Target, a BLUF domain-containing protein from Flavobacteriaceae: MRYAISYVSSAKNNISEKEVEEILDSAEEYNNTGDITGLLLFSEGNFFQVIEGEEKKVRELFEDIKNDERHTNIIKLFEKPIHKPAFDGYRSDYVTENTKFNSAKLRDYHRHVEVLDTKTQQAVENVLRAFIY

Starting nanobody (both chains are numbered sequentially): QVQLQESGGGLVQAGGSLRLSCAASGNINSNYELGWYRQAPGKEREFVAGIIRFFIFYADSVKGRFTISRDNAKNTVYLQMNSLKPEDTAVYYCAAFDFQVDEFYWGQGTQVTVSS

Predicted complex (target, then binder):
């Protein structure tokens, strides 16, 4: 059974751009070799992520994410079984003034949002405003 | 259960400022998304501003004019509304959303009227 978990978090104080890039690159490399699909974004000191894969792996990865000292204030937006992945692989991005080029990646994320309860959709869409121009 | 009470609404001239408060009580914690929605006559309720922990987000129509903030010690969220326009006239509702159970809690609303 495939499973999806999505969350937002705050990076540790004084995290450098180089540290962020290392986090994004290593997550991309690790998850692609581990059959995890999804998206990891960083914007203005905050991480946004969705992970998809085999339920046990996804749940275990999320436990590791929750214990990662490089971020805090983790808020799970949703978790649910899924019939098929919304993402073709795992990607990460540093979100900047060029977010227009990354909006296609959020279209795939919106496929997860579209099947949520209407009120939950509203709450998730509000949070996404912090990551999208 | 969560209870929300707005205050601070009223009549103000265009270009003026107003500060709304929302006191929250009950089983609420820092993992709730707190925020403001508004409903003008004949229109659907629309999102204005929200906060969850340190994440702050605004509707495009109010960005740069409105500021949301929270006092965790008082379980109170504020909406500072500056440079008000007649189109900001609406009933403003405080809302809380619990991501664990996917439920909204709403206040009773407070009227804001911006005259030209």
């Amino acid at each position: 059974m495939r499973y999806a978990i999505s969350y937002v978090s705050s990076a540790k104080n004084n995290i450098s751009e180089k540290e962020v890039e290392e986090i994004l690159d290593s997550a991309e490399e690790y998850n692609n070799t581990g059959d995890i699909t999804g998206l990891l974004l960083f914007s203005e000191g905050n991480f946004f992520q969705v992970i998809e894969g085999e339920e046990k792996k996804v749940r275990e990865l999320f436990e590791d994410i929750k214990n990662d000292e490089r971020h805090t204030n983790i808020i799970k937006l949703f978790e649910k079984p899924i019939h098929k992945p919304a993402f073709d692989g795992y990607r990460s991005d540093y979100v900047t003034e060029n977010t227009k080029f990354n909006s296609a990646k959020l279209r795939d994320y919106h496929r997860h949002v579209e099947v949520l309860d209407t009120k939950t959709q509203q709450a998730v869409e509000n949070v996404l405003r912090a990551f999208i121009y | 259960q969560v209870q929300l009470q707005e205050s601070g609404g009223g009549l103000v001239q265009a270009g003026g400022s107003l500060r709304l408060s929302c006191a929250a009580s009950g089983n609420i914690n820092s993992n709730y998304e707190l925020g403001w929605y508004r409903q003008a006559p004949g229109k659907e309720r629309e999102f204005v501003a929200g906060i969850i922990r340190f994440f702050i987000f605004y509707a495009d129509s109010v960005k740069g004019r409105f500021t949301i903030s929270r006092d965790n010690a008082k379980n109170t969220v504020y909406l500072q509304m500056n440079s008000l326009k007649p189109e900001d006239t609406a009933v403003y509702y405080c809302a809380a959303f619990d991501f664990q159970v996917d439920e909204f809690y709403w206040g009773q609303g407070t009227q804001v009227t911006v005259s030209s």

None of these binders was made or assayed, so every structure and binding effect below is a prediction.

## Mutant 1

The binder received R to H at position 53 and F to N at position 104, and predicted affinity fell sharply. In the starting design, R53 in CDR2 lay against target N73 and I75 and hydrogen-bonded to the N73 backbone, while F104 in CDR3 rested on target K119. The mutant could not be placed reliably. Shorter reach at 53 or the missing ring at 104 could have been responsible.

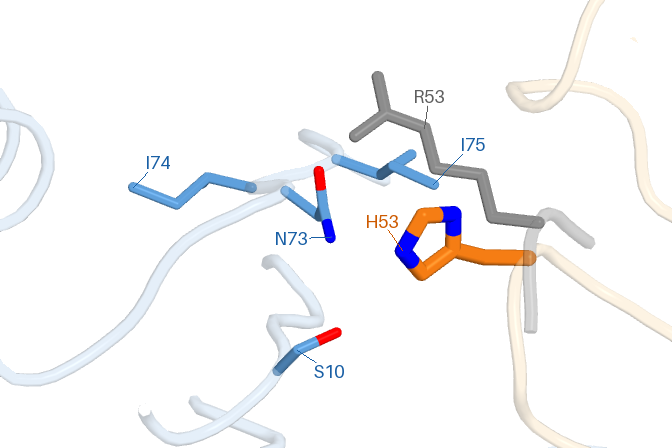
R to H at binder position 53 near target N73 and I75, with the old side chain gray, the new one orange and target residues blue. Here and below, any dashes link polar atoms that lie close in one sampled model; the discussion ignores those that don't recur across predictions.

## Mutant 2

With R to Q at position 53 and F to V at position 99, the binder came out far behind the starting design in the prediction. Its F99, in CDR3, had covered a nonpolar patch of target L77, A123 and V127, which valine may be too short to span. No dependable pose emerged, and the simultaneous removal of the arginine beside target N73 left the cause unassigned.

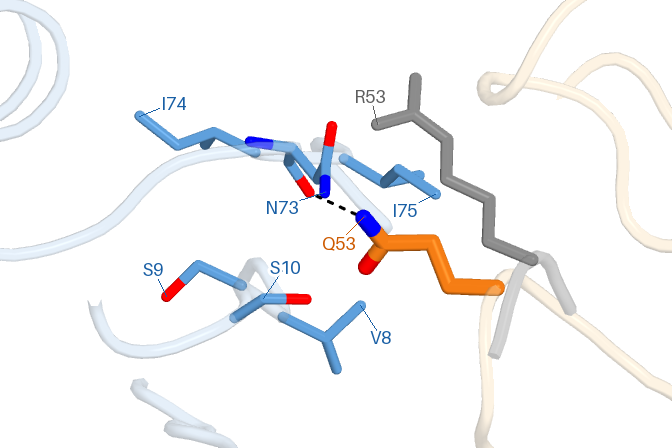
R to Q at binder position 53, with target S10, N73 and I75.

## Mutant 3

Pairing F to R at position 97 with F to E at position 104 was predicted to be strongly deleterious. Both CDR3 rings had leaned on a target helix, F97 on K119, T120 and A123, and F104 on K119. The charged replacements gave no convincing complex. Although glutamate can pair with lysine, this surface may prefer nonpolar cover, and the arginine could also have repelled K119.

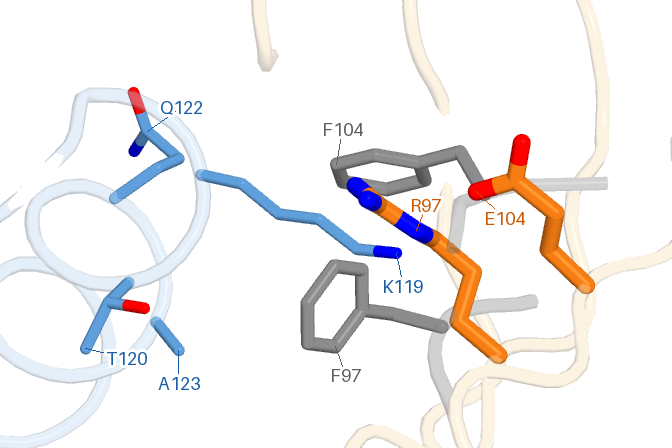
F to R at binder position 97 and F to E at 104, with target K119, T120 and A123.

## Mutant 4

F to Y at position 99 lowered predicted affinity greatly. The substitution added only a hydroxyl, yet the binding mode became uncertain. Target L77, A123 and V127, which had met the original ring, have no side-chain hydrogen-bonding groups, so the hydroxyl may have been crowded or left without a partner.

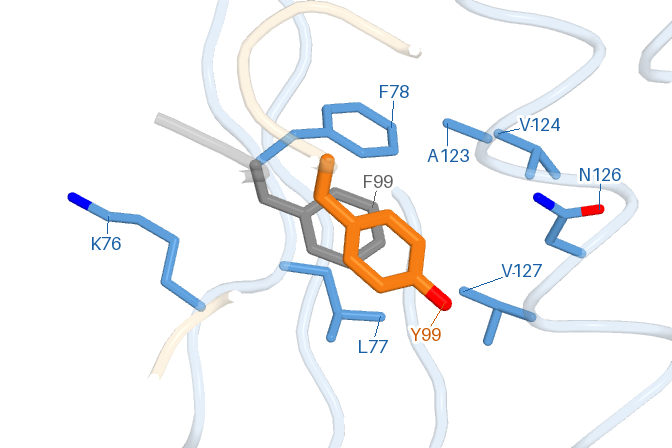
F to Y at binder position 99, with target L77, A123 and V127.

## Mutant 5

A mutant carrying I to F at position 52 and D to F at position 102 came out behind in the prediction. In CDR2, F52 kept the isoleucine's contact with target I75 and also reached V8 and V127. In CDR3, F102 added target L77 to the existing T120 contact. However, binder F55 lost target S9 and I75, suggesting that added bulk had displaced it. Neither substitution could be singled out.

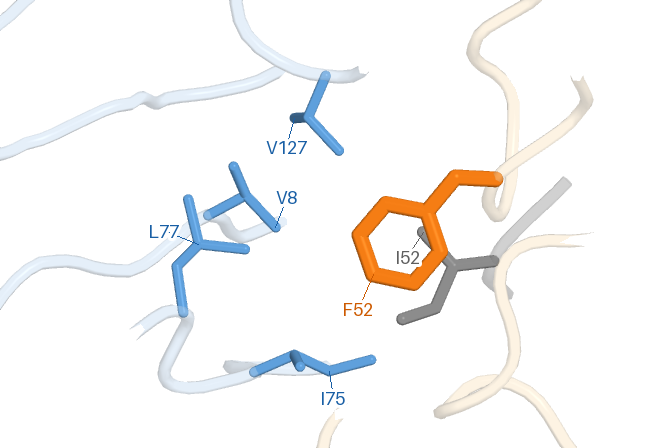
I to F at binder position 52, with target V8, I75, L77 and V127.

## Mutant 6

Predicted affinity dropped steeply with E to Y at position 103. This CDR3 glutamate had only grazed target K119, and the tyrosine made no consistent contact with the target. The contacts did not explain so large an effect, though a lost attraction to the lysine may have contributed.

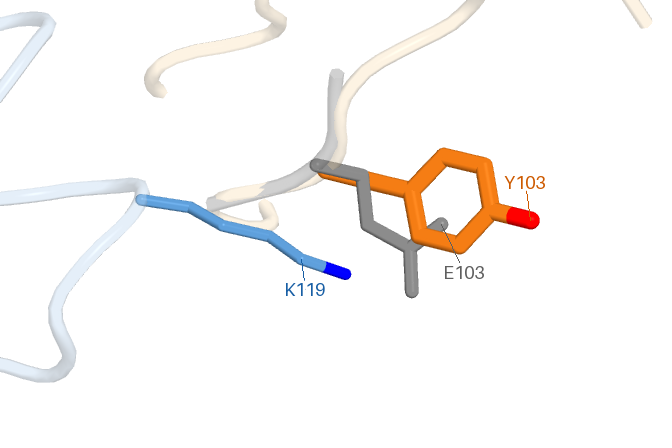
E to Y at binder position 103, with target K119.

## Mutant 7

F to S at position 55 was predicted to be deleterious. The CDR2 ring had lain against target V8, S9, N46, I75 and F131, whereas serine met only A130, and the binder shifted. Binder F47, F57 and F99 picked up target Q122, A130 and I75, respectively. But framework Y37 lost its hydrogen bond to target N126, F57 left target V127, and F97 left target K119. A small polar side chain seemingly could not hold this partly hydrophobic site.

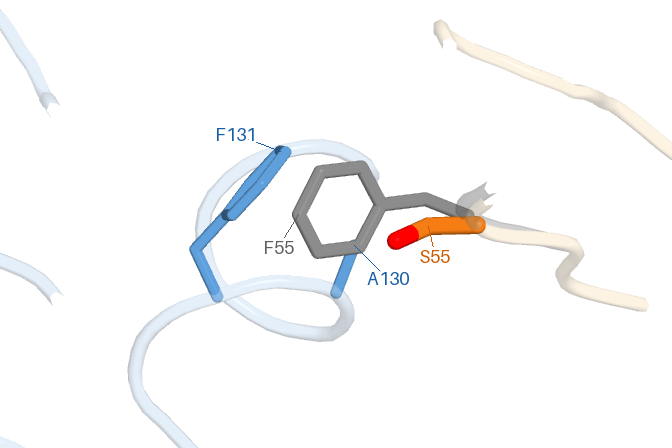
F to S at binder position 55, with target A130 and F131 and the old binder laid onto the new pose.

## Mutant 8

The prediction put E to Y at position 33 far behind the starting design. E33, in CDR1, had rested on target A123 and hydrogen-bonded to N126. With tyrosine there, no trustworthy pose was found. The bulky ring probably could not reproduce the glutamate's fit and bonding geometry against the helix.

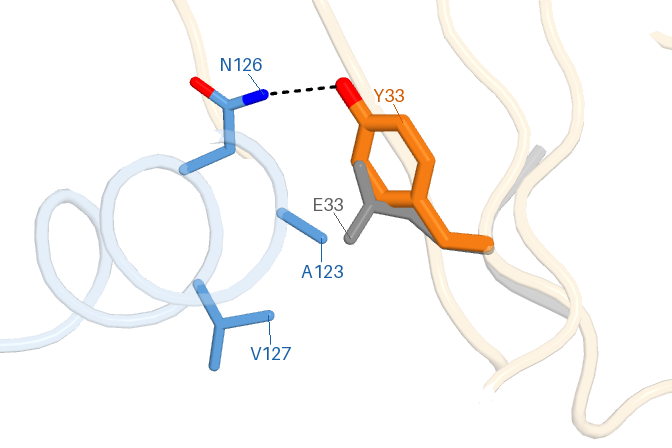
E to Y at binder position 33, with target A123, N126 and V127.

## Mutant 9

After F to Y at position 55, predicted affinity fell. Tyrosine retained target V8, S9, N46 and I75 and hydrogen-bonded to the S9 backbone, but lost F131. Binder F54 gained target S10, while binder D102 came near the like-charged target D117. The new bond may not have repaid the cost of burying a hydroxyl, and the charge repulsion could have added to the penalty.

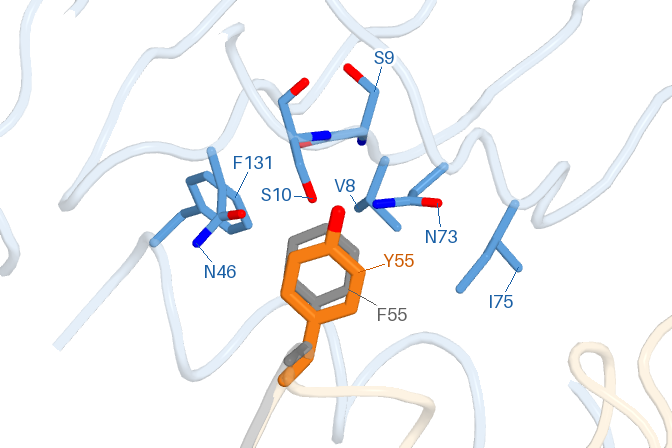
F to Y at binder position 55, with target V8, S9, N46, I75 and F131.

## Mutant 10

F to D at position 97 was predicted to be highly deleterious. The ring covering target K119, T120 and A123 became a short carboxylate, and the complex could no longer be modelled with confidence. As with the earlier arginine, a charge seemed a poor replacement for nonpolar packing, even one complementary to K119.

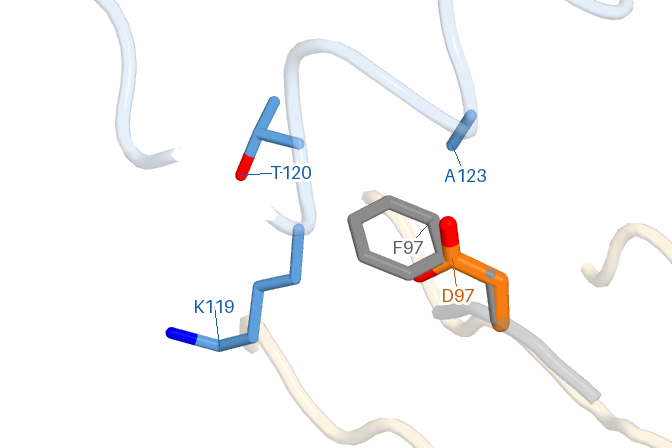
F to D at binder position 97, laid onto the earlier design's pose, with target K119, T120 and A123.

## Mutant 11

D to G at position 102 was predicted to be neutral. The aspartate had sat against target T120, while glycine merely brushed K119 and T120. This side chain apparently contributed little, and the starting design remained the best design so far.

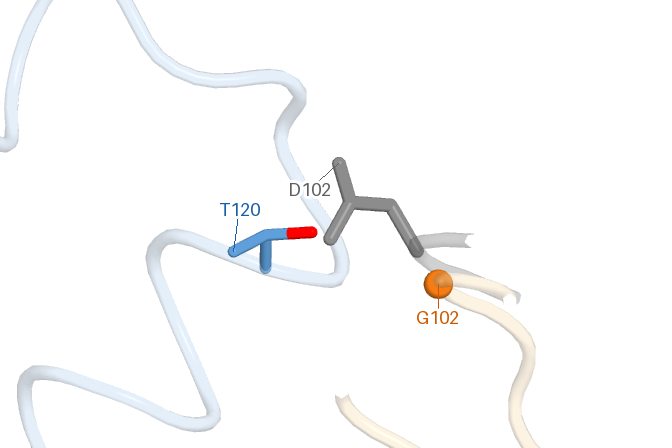
D to G at binder position 102, with target T120.

## Mutant 12

Predicted affinity was about unchanged by D to N at position 102, which was not kept. Asparagine preserved the packing on target T120 and added a hydrogen bond to it. Such a bond may simply replace one to water, consistent with the tolerance for glycine here.

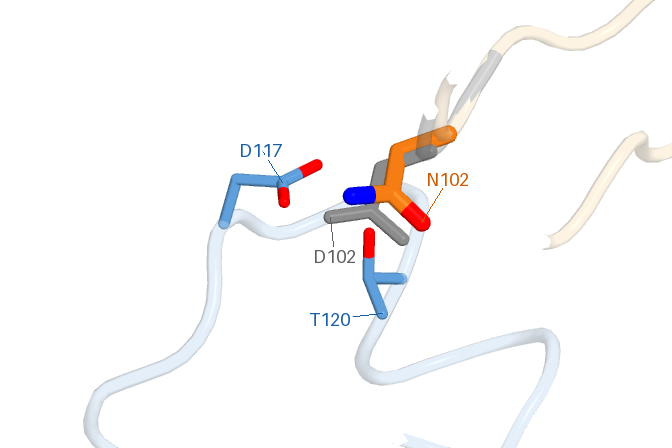
D to N at binder position 102, with target D117 and T120.

## Mutant 13

F to V at position 57 came out behind in the prediction. The CDR2 ring had contacted target N126, V127 and R129; valine exchanged V127 for A130. Binder D60 formed a salt bridge with target R129, and F99 gained target I75 and V124. Meanwhile binder F55 lost target S9 and I75, and D102 lost target T120. A broad ring may be needed to seat CDR2 against the helix.

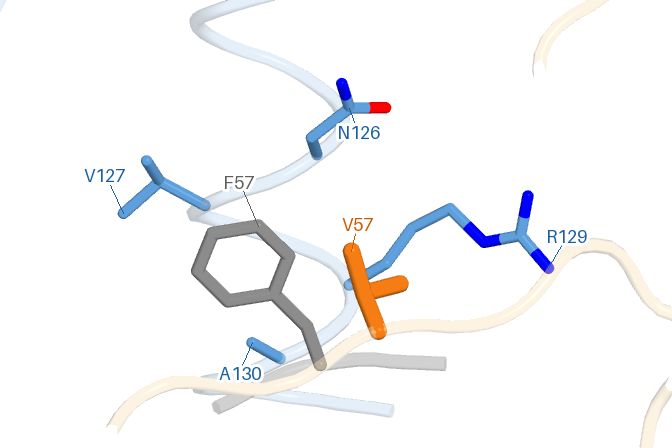
F to V at binder position 57, with target N126, V127, R129 and A130.

## Mutant 14

With F to I at position 55, predicted affinity rose. Isoleucine kept target V8 and N46 but gave up S9, I75 and F131. Binder F57 gained target A130 and D102 hydrogen-bonded to target T120, while R53 lost its bond to the target N73 backbone. Taken with serine and tyrosine, this suggested that a compact, fully nonpolar side chain suited the site, perhaps by letting its neighbors settle. This mutant became the best design so far.

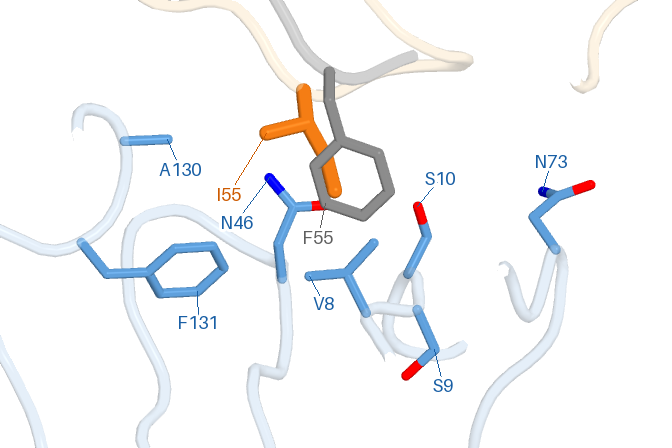
F to I at binder position 55, with target V8, S9, N46 and F131.

## Mutant 15

Adding R to L at position 53 and F to L at position 57 left the binder far behind the best design so far in the prediction. L53 still lay on target N73 and I75 but lacked the hydrogen bond that arginine had been making to N73. L57 held target N126 and V127 but lost R129 and A130. Binder E33 gained packing on target N126 and I55 on target F131, whereas F47 lost target R129 and D102 its bond to target T120. Reduced helix coverage at 57 would echo the valine result, but the two effects were not separated.

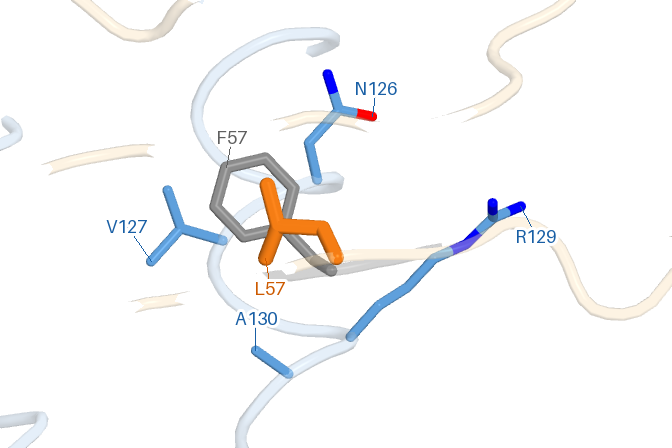
F to L at binder position 57, with target N126, V127, R129 and A130.

## Mutant 16

I to L at position 52 together with R to T at position 53, made on the I55 design, was predicted to be beneficial. Leucine met target I75 as isoleucine had, and threonine lay on target N73 and I75 without the arginine's hydrogen bond. That bond was therefore dispensable in this setting. The contacts did not account for the gain, nor could either substitution be credited alone. Both were carried forward with I55.

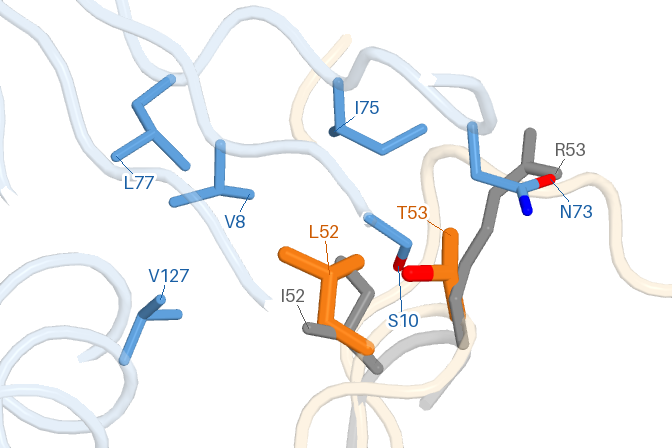
R to T at binder position 53 and I to L at 52, with target V8, N73, I75 and L77.

## Mutant 17

E to D at position 33 caused a large fall in predicted affinity from the best design so far. Aspartate touched target N126 but lost both the hydrogen bond to it and the contact with A123. The binder shifted, separating Y37 from target Q122 and F54 from target N73, and breaking a salt bridge between E103 and target K119. Since the charge was unchanged, glutamate's extra reach probably mattered.

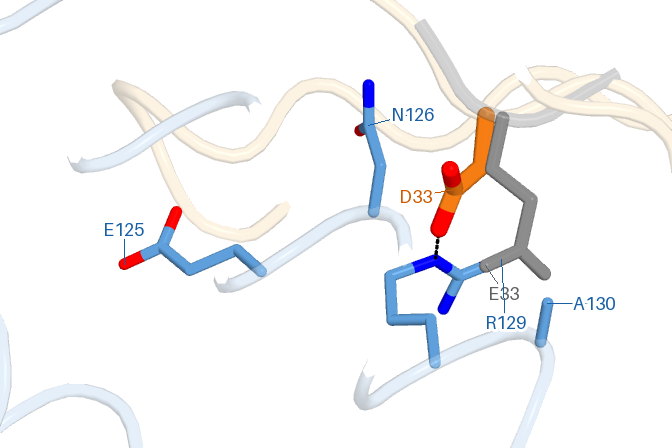
E to D at binder position 33, with target N126 and R129 and the old binder laid onto the new pose.

## The resulting design

Mutant 16 was the best overall, far ahead of the start in the prediction and with a confidently modelled interface. It differed only in CDR2, carrying L52, T53 and I55.

Final sequence: QVQLQESGGGLVQAGGSLRLSCAASGNINSNYELGWYRQAPGKEREFVAGILTFIIFYADSVKGRFTISRDNAKNTVYLQMNSLKPEDTAVYYCAAFDFQVDEFYWGQGTQVTVSS

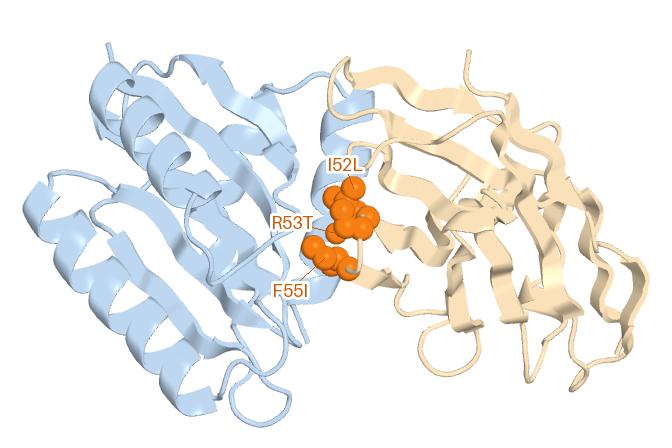
The whole final complex, with the target pale blue, the binder pale orange and side chains that differ from the start as orange spheres.

## What the predictions favored

Along the target helix from K119 to A130, the predictions favored phenylalanine at binder positions 57, 97 and 99, with F99 also reaching strand residues I75 and L77. Valine at 57, aspartate at 97 and tyrosine at 99 each lowered predicted affinity alone. F104, on target K119, was replaced only in pairs, so its importance was less certain.

Glutamate was preferred at binder position 33, where it bonded to target N126, and at 103, where it paired with target K119. Tyrosine at either position and aspartate at 33 were strongly disfavored. Framework Y37 and F47 also met target N126 but were never varied, while position 102 tolerated glycine and asparagine.

Against the target's strands and nearby loop, the predictions favored compact CDR2 side chains: isoleucine at 55 on target V8 and N46, rather than serine or an aromatic ring, and the L52 and T53 pair beside target I75 and N73. Overall, they favored keeping the helix covered and avoiding polar groups in its nonpolar contacts, and an added contact or hydrogen bond did not by itself signal higher predicted affinity.